The binder covers a surface formed by β-strands, their adjoining loops and parts of the flanking helices on a SWIM-type domain-containing protein from a Candidatus Bathyarchaeota archaeon. Hydrophobic side chains lie here among arginines and exposed backbone groups. The binder is a 117-residue nanobody (VHH), numbered sequentially rather than by an antibody scheme. No experimental measurements are involved: all structures and binding effects are computational predictions.

Target sequence: MGLERMVEKAERLVRQGRVIYLGGGRYNVIGDHGTYLVNMLPDGKLTCTCQGFQTRRVCSHVAAVIILREIRGFK

Starting nanobody: EVQLVESGGGLVQPGGSLTLSCAASGFTFLINNMAWYRQAPGKKRELVAFIRDGGRTNYMDSVKGRFTISRDNAKNSVYLQMNSLRAEDTAVYYCAAFLKYVEAASWGQGTLVTVSS

Predicted structure:
């Protein structure tokens, strides 16, 4: 998946209410077919349970959490 | 803004069934998606089932085929039909409603489900 398509998907996930903050740096991201857990580690790094993140360390789910945090003003 | 009241929890034997209900009130026209989460003692809250306003559903793997989420938008309600219950399903179950554009979630107070012989 190219970077532009990844960002476009991430924006759609946020817009559709599919990025859910659970507290404690944990987020659920509701994909089209699966659900994923994104964790923010104490150092600020994000991880995801999806296969794409395990392989490439980047995915639309992490991007969606970044977008949500920017919109909501998490600092 | 949006308030949620769960009901239907209780004590049930393994293999049994229960139906949870959740009624929303307040600014219900803002509700987009709804979900059931659960939290067992000593564990973190986890997603059980999620339903979008168009009716698409997602389930955690361990409940697929046993649990069914549904919604009645006219009653602003979401339901969880739980069949073939197991001891591992014991938890407090929480209803959640998610607002489009605001990313705010409303949570109910929870209803206890105990699966025990």
């Amino acid at each position: 998946m190219g970077l532009e398509r990844m960002v476009e998907k991430a924006e759609r996930l946020v817009r559709q209410g599919r990025v859910i903050y659970l507290g404690g740096g944990r987020y659920n991201v509701i994909g089209d077919h699966g659900t994923y857990l994104v964790n923010m580690l104490p150092d600020g790094k994000l991880t995801c349970t999806c296969q794409g993140f395990q392989t490439r360390r980047v995915c639309s789910h992490v991007a969606a959490v970044i977008i949500l945090r920017e919109i909501r003003g998490f600092k | 803004e949006v308030q949620l009241v769960e009901s239907g929890g209780g004590l049930v034997q393994p293999g049994g069934s229960l139906t949870l209900s959740c009624a929303a009130s307040g600014f219900t026209f803002l509700i987009n998606n709804m979900a059931w989460y659960r939290q067992a003692p000593g564990k973190k809250r986890e997603l059980v089932a999620f339903i979008r306003d168009g009716g698409r559903t997602n389930y955690m793997d361990s409940v697929k085929g046993r649990f069914t989420i549904s919604r009645d938008n006219a009653k602003n309600s979401v339901y969880l039909q739980m069949n073939s219950l197991r001891a591992e399903d014991t938890a407090v179950y929480y209803c959640a409603a998610f607002l489009k554009y605001v990313e705010a979630a409303s949570w109910g107070q929870g209803t206890l489900v105990t699966v025990s012989s």

Initially, the nanobody's three binding loops, CDR1 to CDR3, reach target residues including Q16, R18, I20, I30 and R72, while its framework meets the target's L22, R26, N28 and T35. Each step mutates the running best, beginning with this design.

The first variant, E103M in CDR3, seems in prediction to bind less strongly than the start. The glutamate rests against the target's L68 and R72, whereas the methionine variant cannot be placed reliably. Losing a negative charge beside the arginine may be the cost.

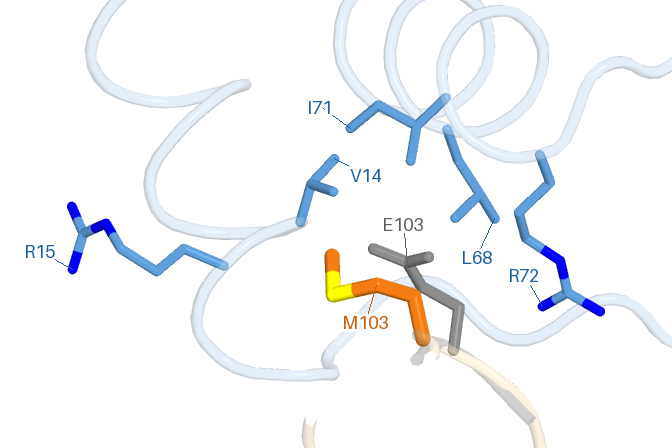
E103M near target L68, I71 and R72, with the old side chain gray, the new one orange and target residues blue. Each close-up shows one of several predicted models, with close polar atoms joined by dashes; some don't hold up in repeat predictions, and the text doesn't count them.

With R52Q in CDR2, the nanobody is predicted to bind less readily. R52 lies against the target's R18 despite their shared positive charge. Glutamine would remove that repulsion, yet no dependable pose emerges, suggesting that the arginine's packing outweighs its electrostatic penalty.

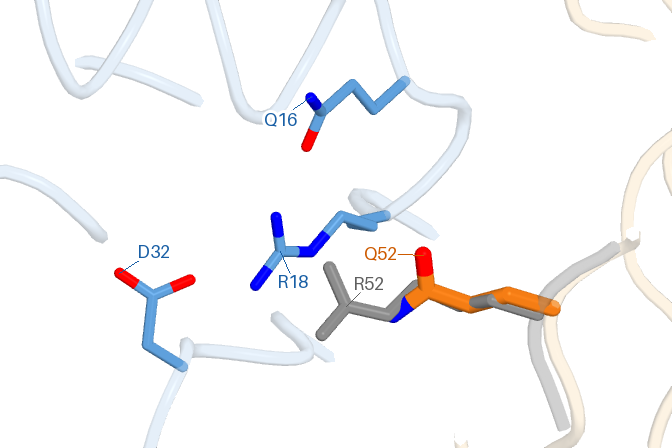
R52Q beside target Q16, R18 and D32.

The binder bearing N32G in CDR1 and F50W in CDR2 underperforms the running best in the calculation. N32 only grazes the target's Q16 and G17, while F50 covers its I20 and I30. The variant's position is uncertain; a more flexible loop or an oversized ring could be responsible.

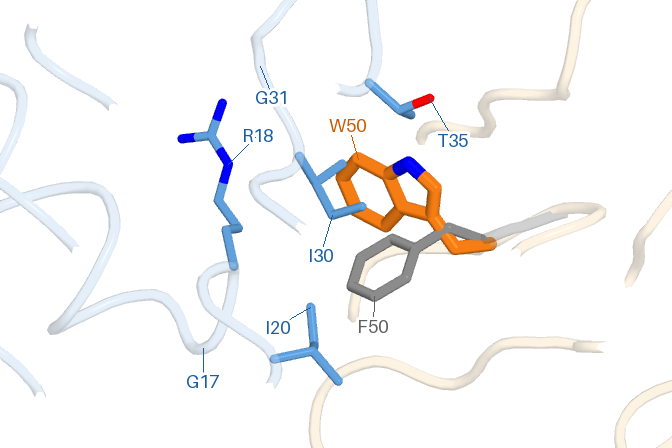
F50W laid onto the earlier pose, among target R18, I20, I30 and T35.

E103I is expected to make a looser binder. A branched hydrocarbon replaces the glutamate that meets target L68 and R72, and the complex becomes poorly defined. As with methionine, hydrophobicity appears to be no substitute for the acid.

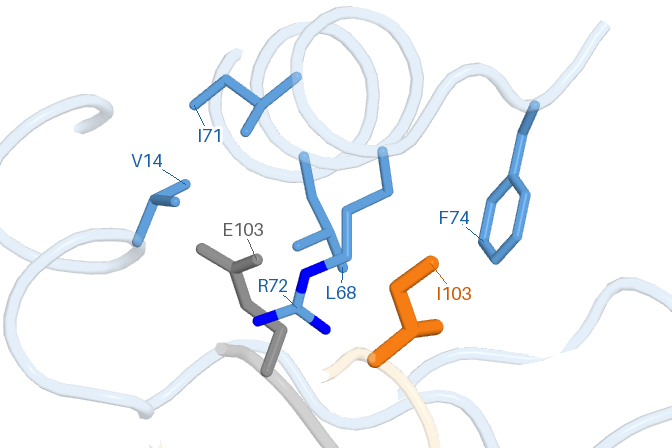
E103I near target L68, I71, R72 and F74.

The E103Q variant seems, as modelled, to bind less strongly than the running best. Glutamine nearly preserves the shape that fits against target L68 and R72, yet gives no reliable pose. This points more directly to a role for the charge.

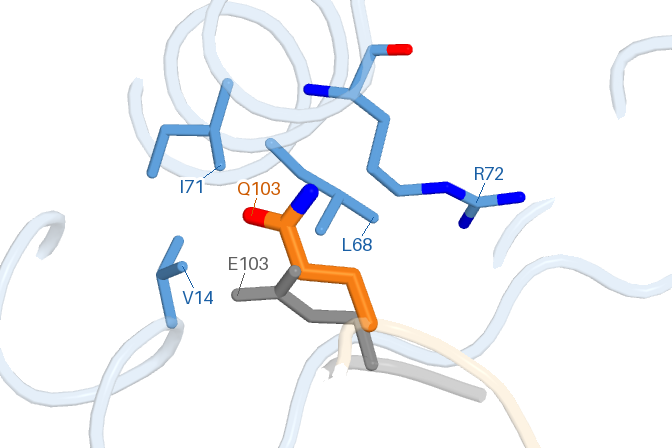
E103Q superimposed on the earlier pose, near target L68, I71 and R72.

Given N33E in CDR1, the nanobody is predicted to bind less readily. N33 hydrogen-bonds to the backbone of target Q16 and G17. Glutamate is longer and cannot donate a hydrogen bond, which may be why this variant finds no settled position.

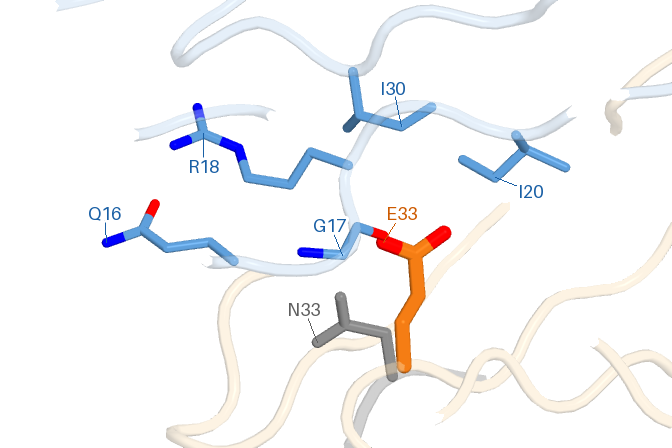
N33E laid onto the earlier pose, beside target Q16, G17 and R18.

The binder bearing F98I and V102E, both in CDR3, far outperforms the running best in prediction. I98 keeps the phenylalanine's contact with target I20 and adds G17, while the binder's F50 now also reaches target R18. Position 102 makes no consistent contact before or after. Isoleucine may seat the interface better, and glutamate may suit the positively charged target, but their contributions are not separated. Both mutations are carried forward.

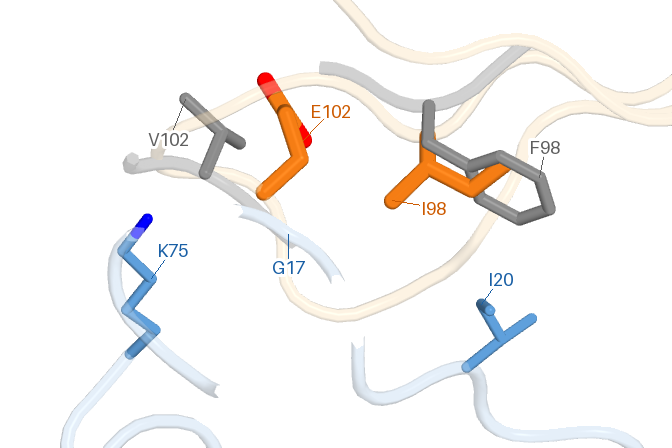
F98I and V102E with target G17, I20 and K75.

F50W alone is expected to make a much looser binder than the new running best. Phenylalanine fits against target R18, I20 and I30, and with tryptophan the binding mode is unresolved. The patch probably lacks room for a second ring.

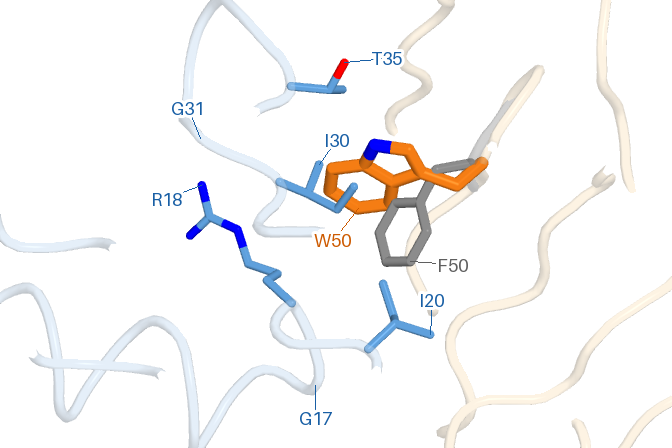
F50W superimposed on the earlier pose, facing target R18, I20 and I30.

The variant combining N58S in CDR2 with I98L seems, by computation, to bind far less strongly. N58 touches target I30 and hydrogen-bonds to the backbone of G31, while I98 rests on target G17 and I20. No trustworthy pose remains. Serine may be too short, or leucine may branch in an unsuitable place.

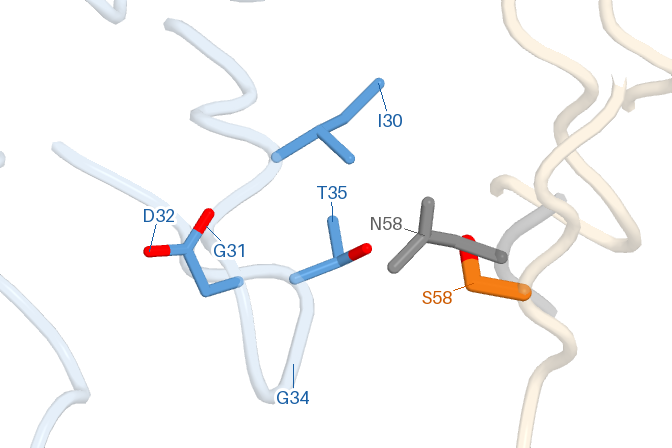
N58S near target I30, G31 and D32.

With R52L and E103D, the nanobody is predicted to bind less readily. Leucine still touches target R18 but loses the hydrogen bond that R52 makes to target Q16 in the running best. Aspartate keeps contact with target R72 and adds F74. Elsewhere, the binder's F50 and I98 lose target R18 and G17, respectively, and its R56 approaches the like-charged R18. Together these changes plausibly outweigh the added packing.

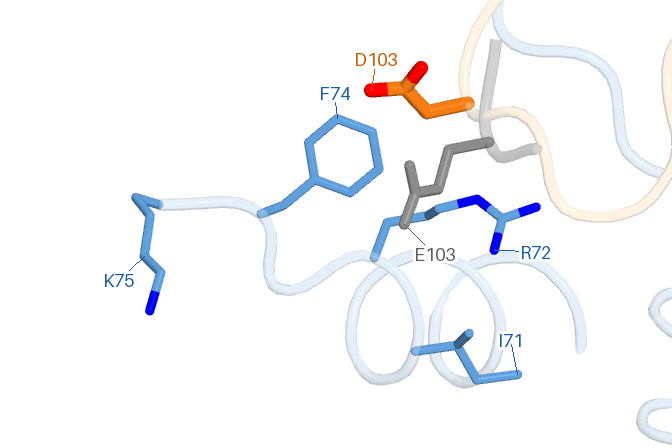
E103D beside target R72, F74 and K75.

The binder bearing Y101F and A105P in CDR3 outperforms the running best in the model. Y101 has no lasting contact, whereas the backbone of F101 hydrogen-bonds to target R72. Proline settles against target I20, which alanine only brushes, although the binder's I98 loses target G17. Proline may both fill space and stiffen the loop, but neither mutation is tested alone. Both are kept.

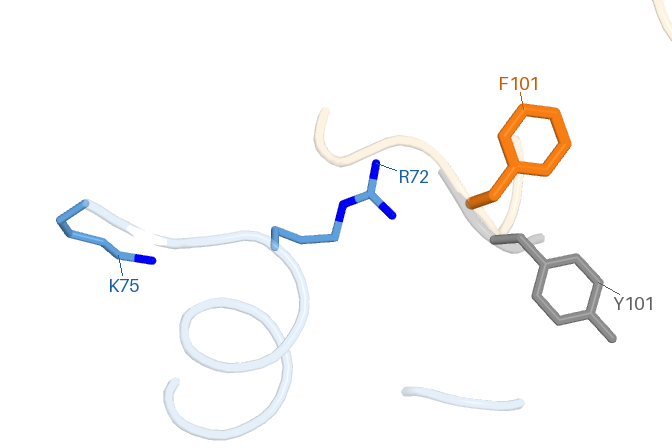
Y101F with target R72 and K75.

N33Q with F50E is expected to make a far looser binder. The first lengthens the amide that bonds to the backbone of target Q16 and G17; the second replaces the ring lying on target R18, I20 and I30 with an acid. The variant cannot be positioned with confidence. Disturbed hydrogen-bond geometry and a charge pressed against isoleucines are both plausible causes.

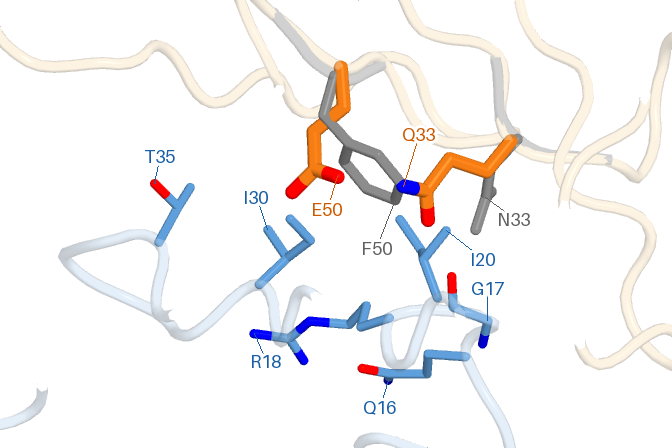
F50E and N33Q laid onto the earlier pose, with target Q16, G17, R18, I20 and I30.

The A104P variant, altered in CDR3, seems in prediction to bind less strongly than the running best. Proline packs against target Y21, which alanine scarcely reaches. The binder's K64 also gains a hydrogen bond to the backbone of target H33, and its F101 meets target L68. However, framework W107 leaves target L22, so the constrained loop may gain contacts at the expense of the overall fit.

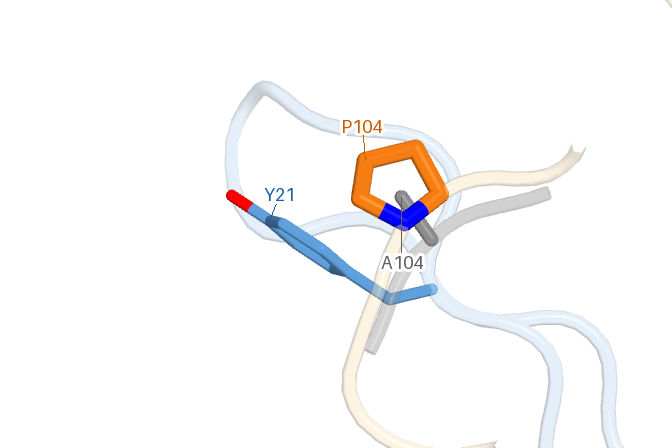
A104P beside target Y21.

Carrying R52K and the reversion F101Y, the nanobody is predicted to bind less readily. Lysine retains the repulsion with target R18 but loses arginine's packing on Q16 and R18 and its hydrogen bond to Q16. The binder's F50 also loses target R18, and its R56 draws near that charge. Y101 keeps the backbone bond to target R72, so the contacts point toward position 52 without proving it responsible.

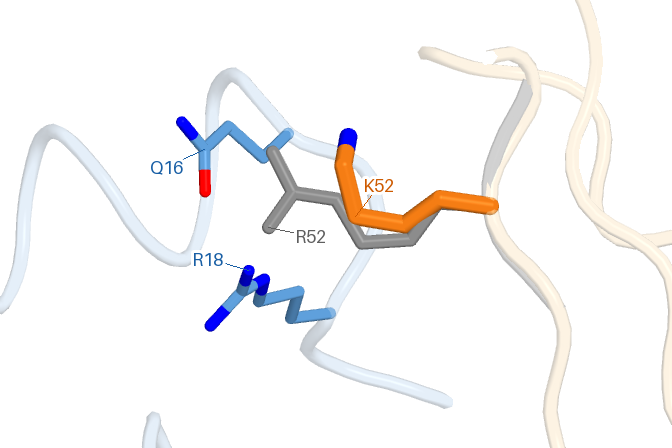
R52K with target Q16 and R18.

The binder bearing D53S in CDR2 and A104P falls far short of the running best in the calculation. Proline meets target Y21 and L22, and the binder's L47, K64 and F101 gain contacts with target I30, H33 and L68, respectively. F101, however, loses its bond to target R72, and framework K44 parts from target R26, removing both packing and repulsion. The drop exceeds that for A104P alone, implicating D53S, although neither residue at 53 has a steady target contact to explain it.

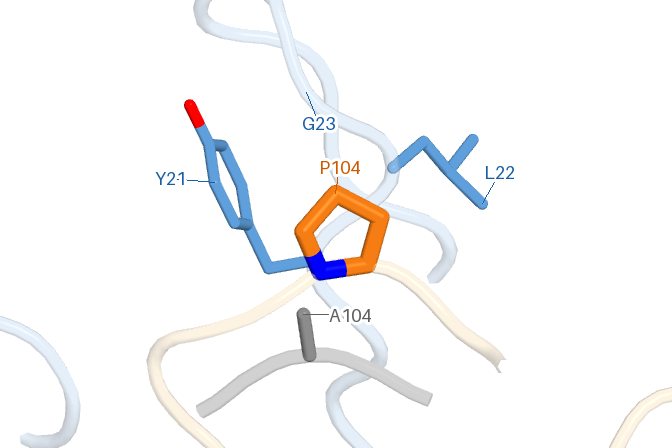
A104P near target Y21, L22 and G23.

A104L is expected to make a tighter binder, and it is carried forward. Where alanine merely skims target Y21, leucine lies against both Y21 and L22. The binder's K64 bonds to the backbone of target H33, and the bond to target R72 passes from the backbone of F101 to that of E102. Leucine probably supplies hydrophobic coverage without proline's backbone constraint.

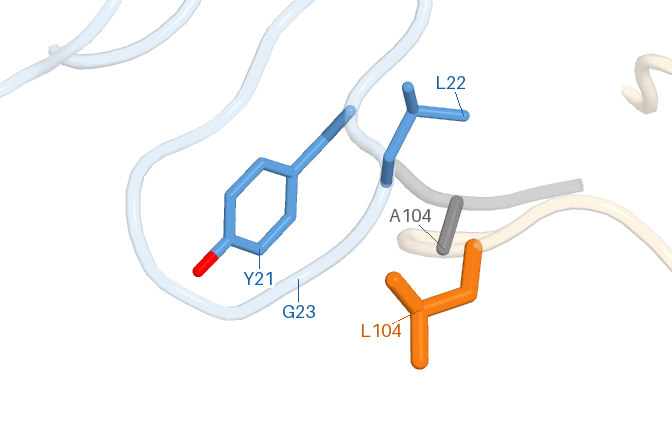
A104L near target Y21, L22 and G23.

The E102L variant seems, as modelled, to bind far less strongly, and its placement is uncertain. E102 bonds to target R72 through its backbone, which leucine could also do, so that contact does not explain the result. Longer-range attraction or a preference for a water-exposed polar residue may matter.

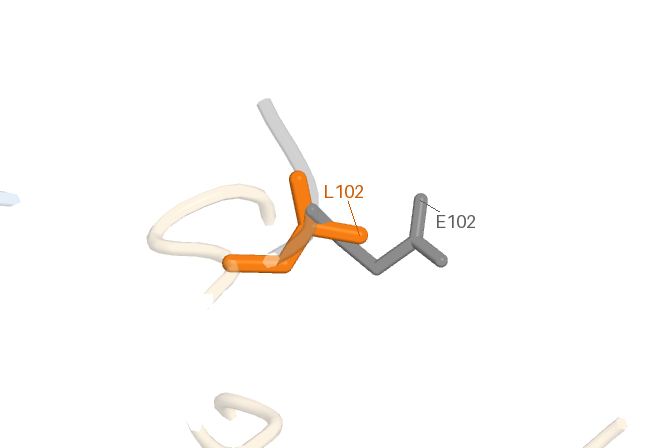
E102L, with no target residue close enough to be drawn.

With N33Y, the nanobody is predicted to bind far less readily. A bulky ring replaces the small amide bonded to the backbone of target Q16 and G17, and no convincing complex results. Tyrosine probably cannot fit so close to the target's main chain.

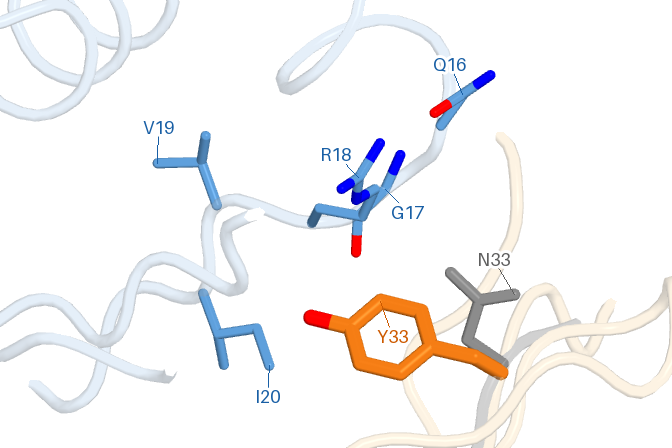
N33Y superimposed on the earlier pose, near target Q16, G17 and R18.

The best design overall carries F98I, Y101F, V102E, A104L and A105P, all in CDR3. Its interface is modelled with confidence, and its predicted binding is far better than that of the start.

Final nanobody: EVQLVESGGGLVQPGGSLTLSCAASGFTFLINNMAWYRQAPGKKRELVAFIRDGGRTNYMDSVKGRFTISRDNAKNSVYLQMNSLRAEDTAVYYCAAILKFEELPSWGQGTLVTVSS

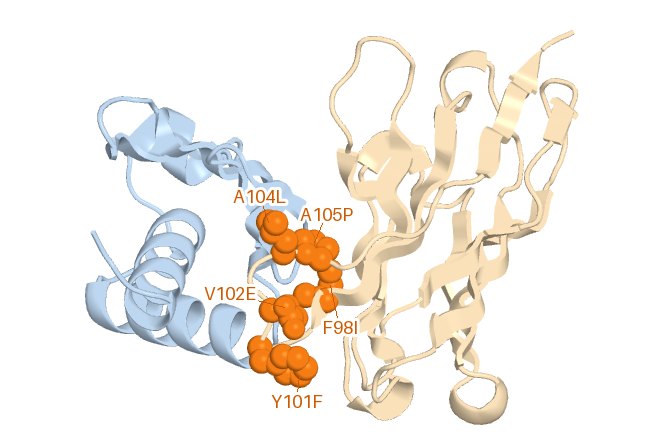
The whole final complex, with the target pale blue, the binder pale orange and side chains that differ from the start as orange spheres.

Against this target, the predictions favor closely fitted hydrophobic side chains over the strands: the binder's F50 on target I20 and I30, I98 and P105 on target I20, L104 on target Y21 and L22, and W107 on target L22. Around them, they favor the short amides of the binder's N33 and N58 against the target backbone, and arginine at 52 against target Q16 and R18. Framework Y37, R45 and K64 add hydrogen bonds, and glutamate is preferred at binder positions 102 and 103. Single mutations argue against tryptophan at 50, glutamate or tyrosine at 33, glutamine at 52, proline at 104, and removal of the charge at 102 or 103. The preferences at 58, 98, 101 and 105 rest on paired mutations and are less certain.